The binder covers a surface of a bacterial MmcQ/YjbR family DNA-binding protein that has two main patches. One is a helical patch of lysines beside a tryptophan and a proline. The other is a stretch of strands and loops that presents two tryptophans and a leucine among polar residues.

Target sequence: MTDPIRTWPELRDFAVALDLPKVEDAVSWGNPNLKAHGKLWCWWSPYIDAAIFKGAIEEREMLMQADPETFVIHDHYAKSGLVLVAGGKLDRDWAEARLRRTWRDLAPKKWLAVYDARQ

Starting design, a 68-residue minibinder: SPMTPAEQEEAIERIARRYRLSREEAREVFAAFDPDDPEDRAFLRRIREGPSDEDEDRRIVRAAGGLR

This is the structural model for those sequences.
Amino acid sequence: MTDPIRTWPELRDFAVALDLPKVEDAVSWGNPNLKAHGKLWCWWSPYIDAAIFKGAIEEREMLMQADPETFVIHDHYAKSGLVLVAGGKLDRDWAEARLRRTWRDLAPKKWLAVYDARQ
Amino acid sequence: SPMTPAEQEEAIERIARRYRLSREEAREVFAAFDPDDPEDRAFLRRIREGPSDEDEDRRIVRAAGGLR
Repeated sequence: MTDPIRTWPELRDFAVALDLPKVEDAVSWGNPNLKAHGKLWCWWSPYIDAAIFKGAIEEREMLMQADPETFVIHDHYAKSGLVLVAGGKLDRDWAEARLRRTWRDLAPKKWLAVYDARQ
Repeated sequence: SPMTPAEQEEAIERIARRYRLSREEAREVFAAFDPDDPEDRAFLRRIREGPSDEDEDRRIVRAAGGLR
């Protein structure tokens, strides 16, 4: 069993190690985060011990129904398209798939097409 | 009417800044737009007319600063 991701430094290091282009460290309003393609990509909540990823509200609701101990929420985020994963419950394979999918979703489509053609 | 050359360069510059692209990458992205594709038109309109999701992203992250 691969150890789950427990903290922001662990998530940050894991995400950076994917070696995706257009990823940068940032600090926004005192909160460390990562940006992909100049946009907020992933971070850690100051309200609840959880990693935060982009995602649709409907998707979050389905994940929470399926596994409420892993997929969590706080009222601050309730109206935003985000998926929150409790610290210590963030599976590394799930995290990688999520990071790669959201990295692609944040890219300009035309840029992504050229990137894919070169791989 | 089509964009003037100055409007095109401004759009290219905005694409480069928003997505952390080199100017050459941004030109390639801009050159690939199809004016008959509604998604491409919507993207260019967002680039030309104003901010992206930045204000919402700031609100979502800002809360830690306000709680300290």

All structures and binding effects described here are computed, and none has been measured. In the starting complex, binder helices 2 and 3 and the adjoining loops meet target K110 and W111, while binder helix 4 lies across target W29, L40 and W43. Each trial mutates the template, meaning the best design so far, and is compared with it.

## Trial 1: E25D and I60V

Together, E25D and I60V are predicted to bind far worse. In the template, E25 on helix 2 forms a salt bridge with target K22 and a hydrogen bond to W111, while I60 on helix 4 rests against target W43 and L82. Both side chains become shorter, and the variant cannot be placed reliably. Lost reach is a possible cause, but neither mutation can be singled out.

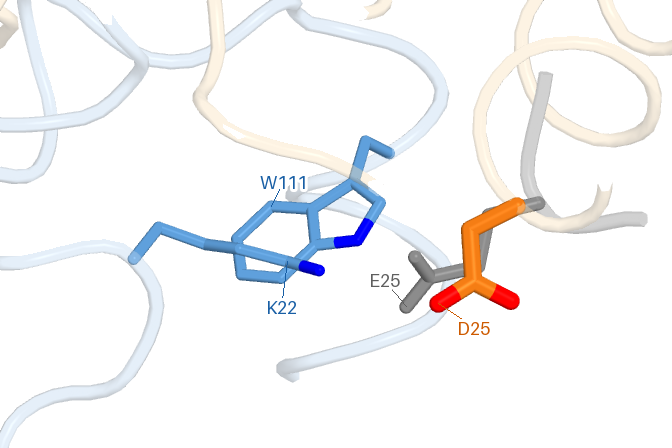
E25D, overlaid on the template's pose near target K22 and W111, with the old side chain gray, the new one orange and target residues blue. Throughout, dashed lines are the polar contacts of just the one model drawn; the description keeps to bonds found in a majority of the models.

## Trial 2: S52Y

S52Y makes the modelled interaction much weaker. The binder's loop serine has no stable contact with the target, and the tyrosine variant has no dependable pose, so contacts do not explain the loss.

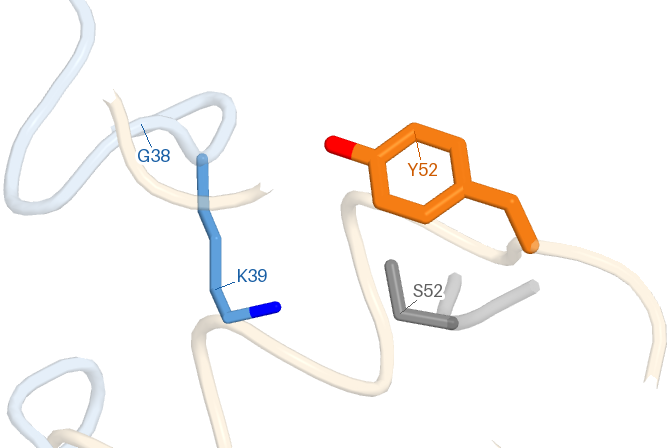
S52Y, overlaid on the template's pose, with target G38 and K39.

## Trial 3: L21R

With L21R, predicted affinity decreases sharply. Binder L21, in the loop before helix 2, lies against target W111, whereas the arginine variant finds no convincing placement. A long, charged side chain probably substitutes poorly for a compact hydrocarbon against this indole ring.

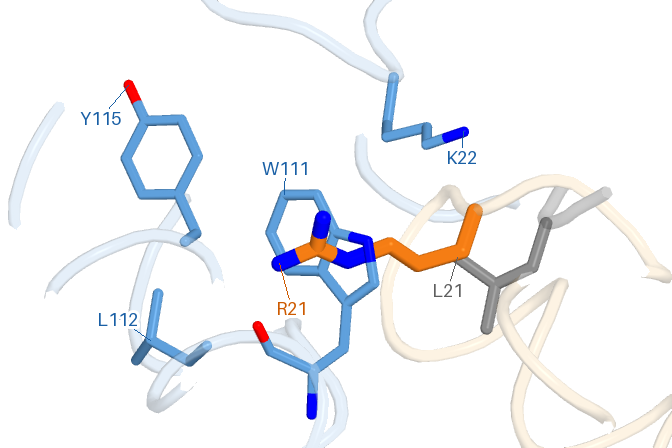
L21R, overlaid on the template's pose, with target K22, W111, L112 and Y115.

## Trial 4: V29E and D40Q

The pair V29E and D40Q is predicted to be strongly deleterious. V29 on helix 2 touches target K110 and W111, and D40 on helix 3 pairs with the charge of K110. The variant's binding mode is uncertain. It puts a charge into a nonpolar contact and removes one from a salt bridge, and either change could contribute.

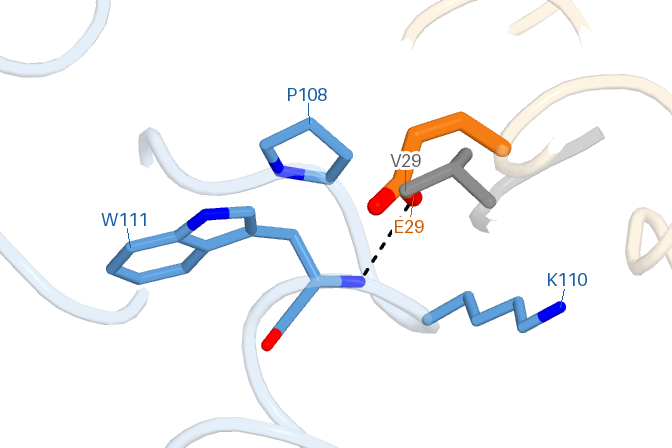
V29E with target P108, K110 and W111.

## Trial 5: R62M and A63I

Combining R62M and A63I makes the modelled interaction stronger. Both lie in the loop after helix 4. Methionine keeps the arginine's contact with target W29 and adds a backbone hydrogen bond to Y47. Isoleucine rests on target P46, whereas alanine only grazes Y47 and H76. Elsewhere, binder R20 no longer sits near the like charge of target K35. Nonpolar side chains may suit this ring-rich edge, although the credit cannot be divided. Both mutations enter the template.

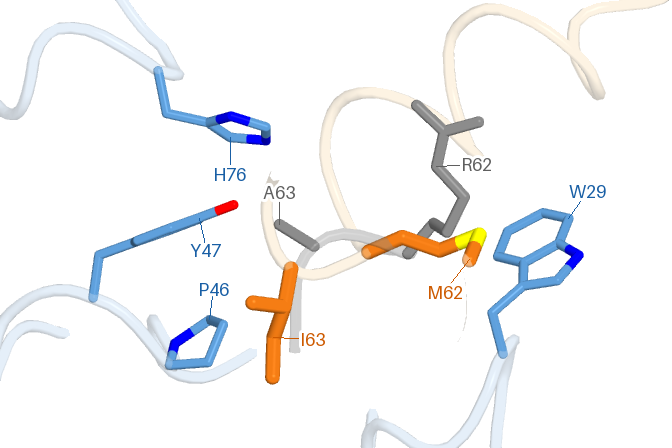
R62M and A63I with target W29, P46, Y47 and H76.

## Trial 6: F33Q

Predicted affinity increases with F33Q. In the loop after helix 2, both phenylalanine and glutamine lie against target K110, and binder F43 now gains contact with target P108. A flexible, polar amide may be a better neighbour for the lysine and may let helix 3 settle closer. The mutation is carried forward.

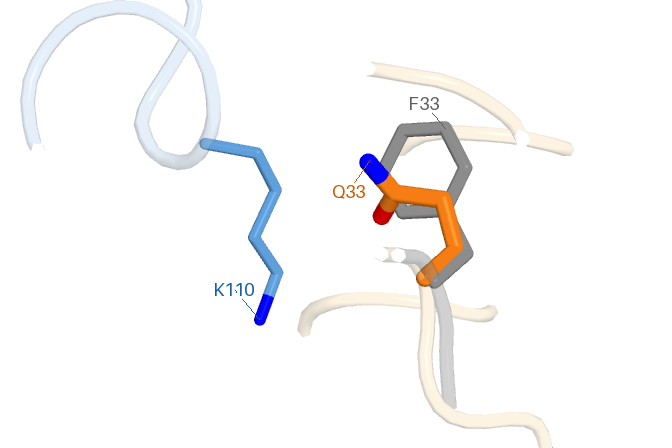
F33Q with target K110.

## Trial 7: L21F

L21F is far inferior by the score. Phenylalanine retains the leucine's contacts with target K22 and W111 and reaches P108, while binder A32 gains a backbone hydrogen bond to target K110. However, the hydrogen bonds from binder R20 to target K22 and from binder E25 to target W111 disappear, as does the contact of binder Q33 with K110. The larger ring appears to gain its contact by displacing its neighbours, and leucine stays.

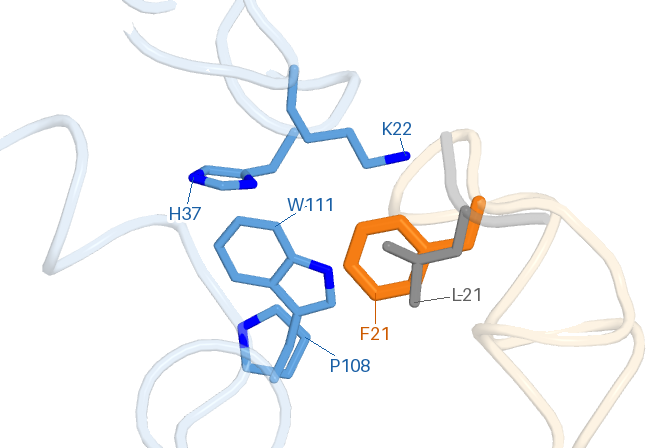
L21F with target K22, H37, P108 and W111.

## Trial 8: D57M

The D57M variant is predicted to bind much worse. D57 on helix 4 touches target W29 and L40 in the template, and no reliable complex emerges with methionine. The aspartate pairs with target K54 in the starting design, which suggests that nearby lysines favor a negative charge here.

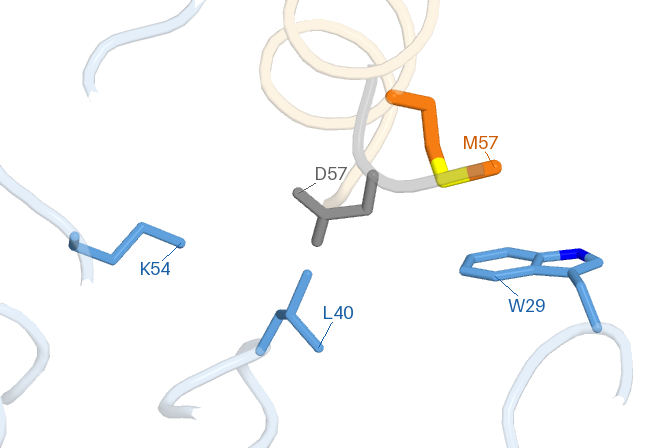
D57M, overlaid on the template's pose, with target W29, L40 and K54.

## Trial 9: F43K and R59L

F43K with R59L greatly weakens the modelled interaction. F43 on helix 3 covers target P108, and R59 on helix 4 forms hydrogen bonds to target H76 and S80. The variant has no well-defined pose. Lysine lacks an aromatic face and leucine's side chain cannot donate hydrogen bonds, so either mutation may be responsible.

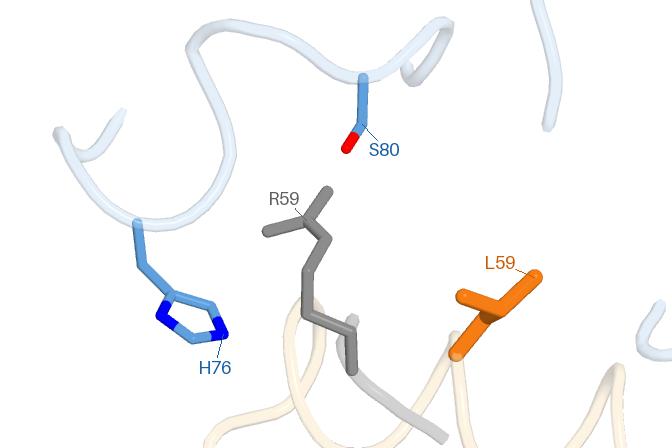
R59L with target H76 and S80.

## Trial 10: I60W

I60W is predicted to be neutral. Isoleucine contacts target L40, W43 and L82, whereas tryptophan contacts L40 and K54 in a shifted pose. Binder I63, A64 and L67 gain contacts with target H76, W43 and W29, respectively, while binder E56 and D57 lose contacts. These changes seem to cancel, and the template keeps isoleucine.

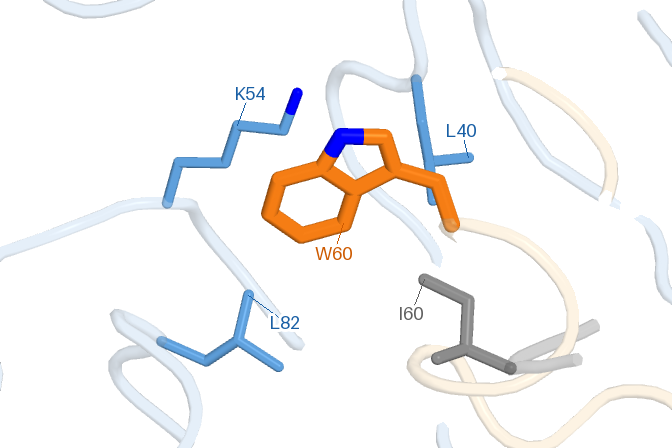
I60W, with the old binder overlaid on the new pose, beside target L40, K54 and L82.

## Trial 11: E25V

Predicted affinity is essentially unchanged by E25V. Valine only brushes target W111, giving up the glutamate's hydrogen bond to it and the salt bridge with target K22. These polar contacts may bring little net benefit, perhaps because water competes for them. The mutation is not retained.

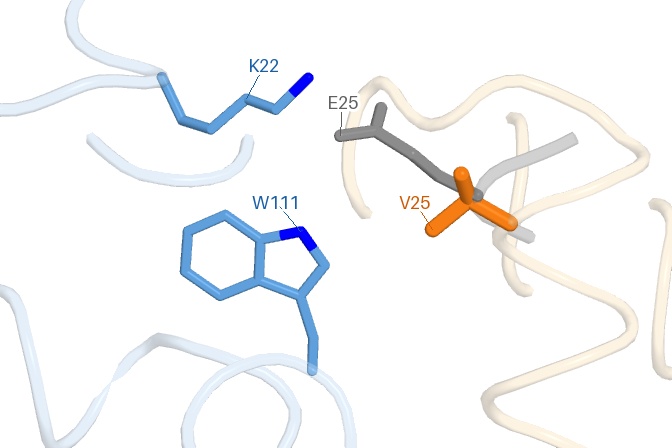
E25V with target K22 and W111.

## Trial 12: V61F

V61F is predicted to be beneficial. From helix 4, phenylalanine touches the same target residues as valine (S28, W29, N31, L40 and W43), though the backbone hydrogen bond to N31 is lost. Binder R18 and D53 gain contacts with target K39, and binder E54 gains a backbone hydrogen bond to target W29, while binder E56, D57 and R59 each give up an interaction. The larger ring plausibly fills this tryptophan-lined site more completely, and it joins the template.

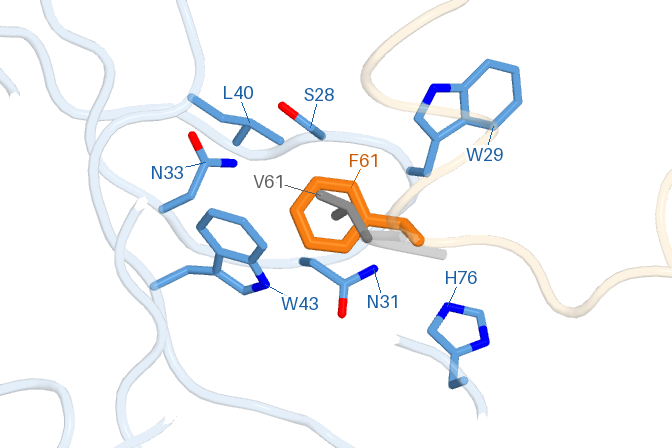
V61F with target S28, W29, N31, L40 and W43 among the surrounding residues.

## Trial 13: E28R

E28R leaves the modelled interaction about the same. The glutamate on helix 2 has no persistent target contact, and arginine brings its positive charge near target R118. Solvent may screen the repulsion at this peripheral position. The template is unchanged.

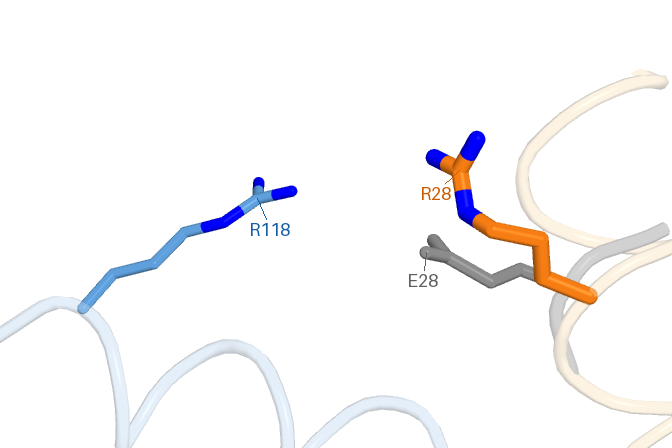
E28R with target R118.

## Trial 14: I63S

By the score, I63S is level with the template. In the current pose, the loop isoleucine only skims target Y47 and H76, and serine makes a backbone hydrogen bond to H76. Hydrophobic bulk therefore seems dispensable here in this template, although isoleucine stays.

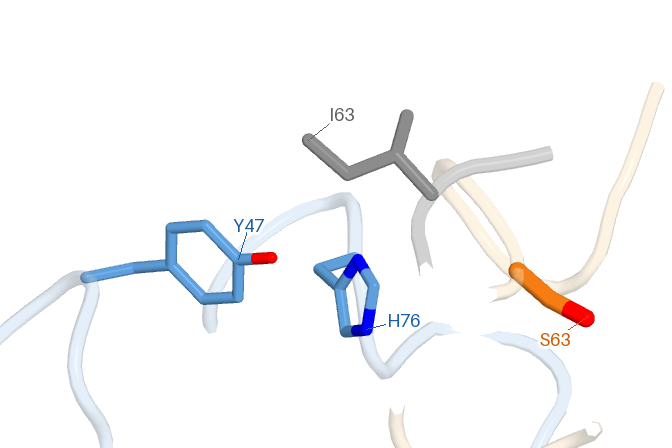
I63S with target Y47 and H76.

## Trial 15: D40Q

On its own, D40Q is predicted to bind worse. The neutral amide loses the salt bridge with target K110 and finds no lasting replacement. Binder Q33 and F43 also lose their contacts with target K110 and P108, and binder V29 moves from target W111 to P108. A new backbone hydrogen bond from binder F61 to target Y47 does not make up the difference. The charge pair likely holds this side of the interface in register, and aspartate is kept.

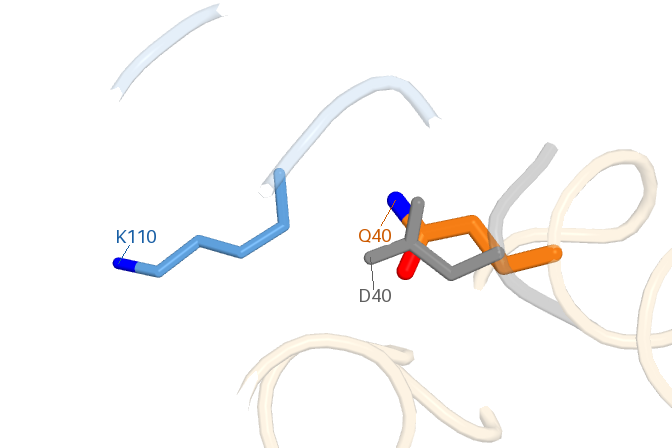
D40Q with target K110.

## Trial 16: R58A

R58A has little effect on predicted affinity. Alanine on helix 4 still touches target W29, although binder E54 loses its backbone hydrogen bond to that residue. The arginine's long, charged end apparently adds little. The template remains as it is.

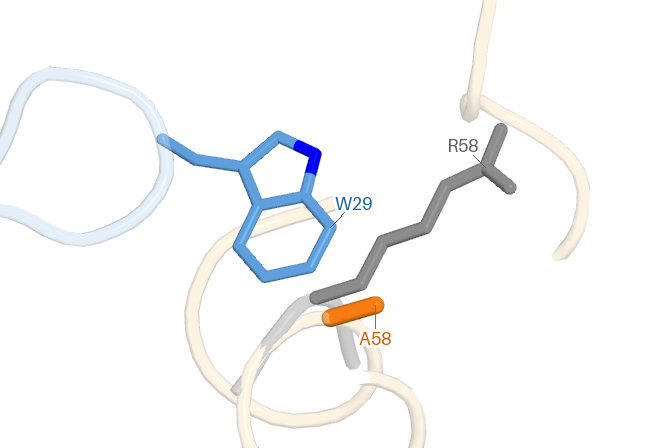
R58A with target W29.

## Trial 17: E54Y and R58K

E54Y and R58K together are predicted to be neutral. Both helix 4 positions remain against target W29. The backbone hydrogen bond from position 54 is lost, and binder G65 gains one to the backbone of target H76. This side of W29 seems to accept varied partners, and neither mutation is adopted.

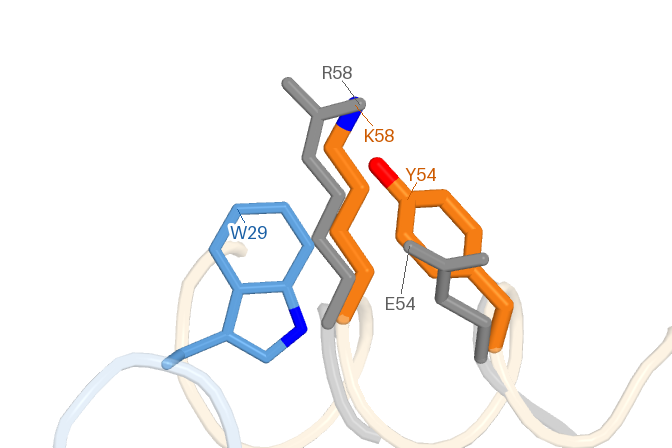
E54Y and R58K with target W29.

## The final design and the target's preferences

The best design carries F33Q, V61F, R62M and A63I. It is predicted to bind far better than the start, with a confidently modelled interface.

Final sequence: SPMTPAEQEEAIERIARRYRLSREEAREVFAAQDPDDPEDRAFLRRIREGPSDEDEDRRIFMIAGGLR

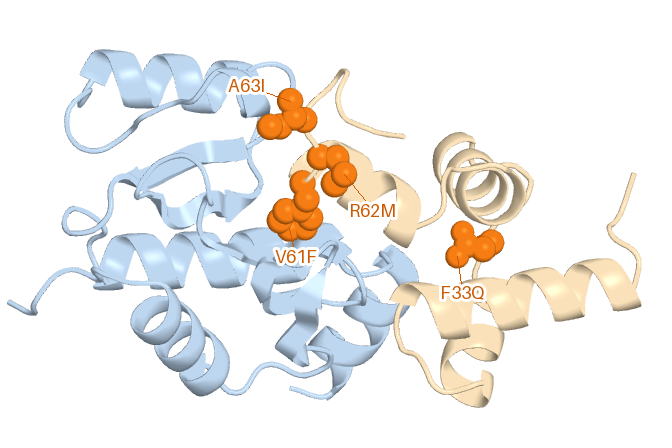
The final complex, with the target pale blue, the binder pale orange and the side chains that differ from the start as orange spheres.

At the target's helical patch, the predictions favor a compact hydrophobic residue, binder L21, against target W111, and an acid, binder D40, opposite target K110. Next to that lysine, glutamine is preferred to phenylalanine at binder position 33. Binder V29 and F43 supply nonpolar contacts, though each is tested only in a double mutant.

At the strand patch, the predictions favor an aromatic ring at binder position 61, among target W29, L40 and W43, with a large hydrophobic neighbour at position 60. They also favor aspartate at position 57, which in the final design pairs with target K35 and hydrogen-bonds to S28. Binder M62 and I63 help as a pair, although serine serves equally at 63. Binder positions 25, 28, 54 and 58 each tolerate at least one substitution without predicted gain.

The changes to avoid, by these predictions, are arginine or phenylalanine at binder position 21, loss of the acid at 40 or 57, and tyrosine at 52. The paired mutations E25D with I60V, V29E with D40Q, and F43K with R59L are also strongly disfavored.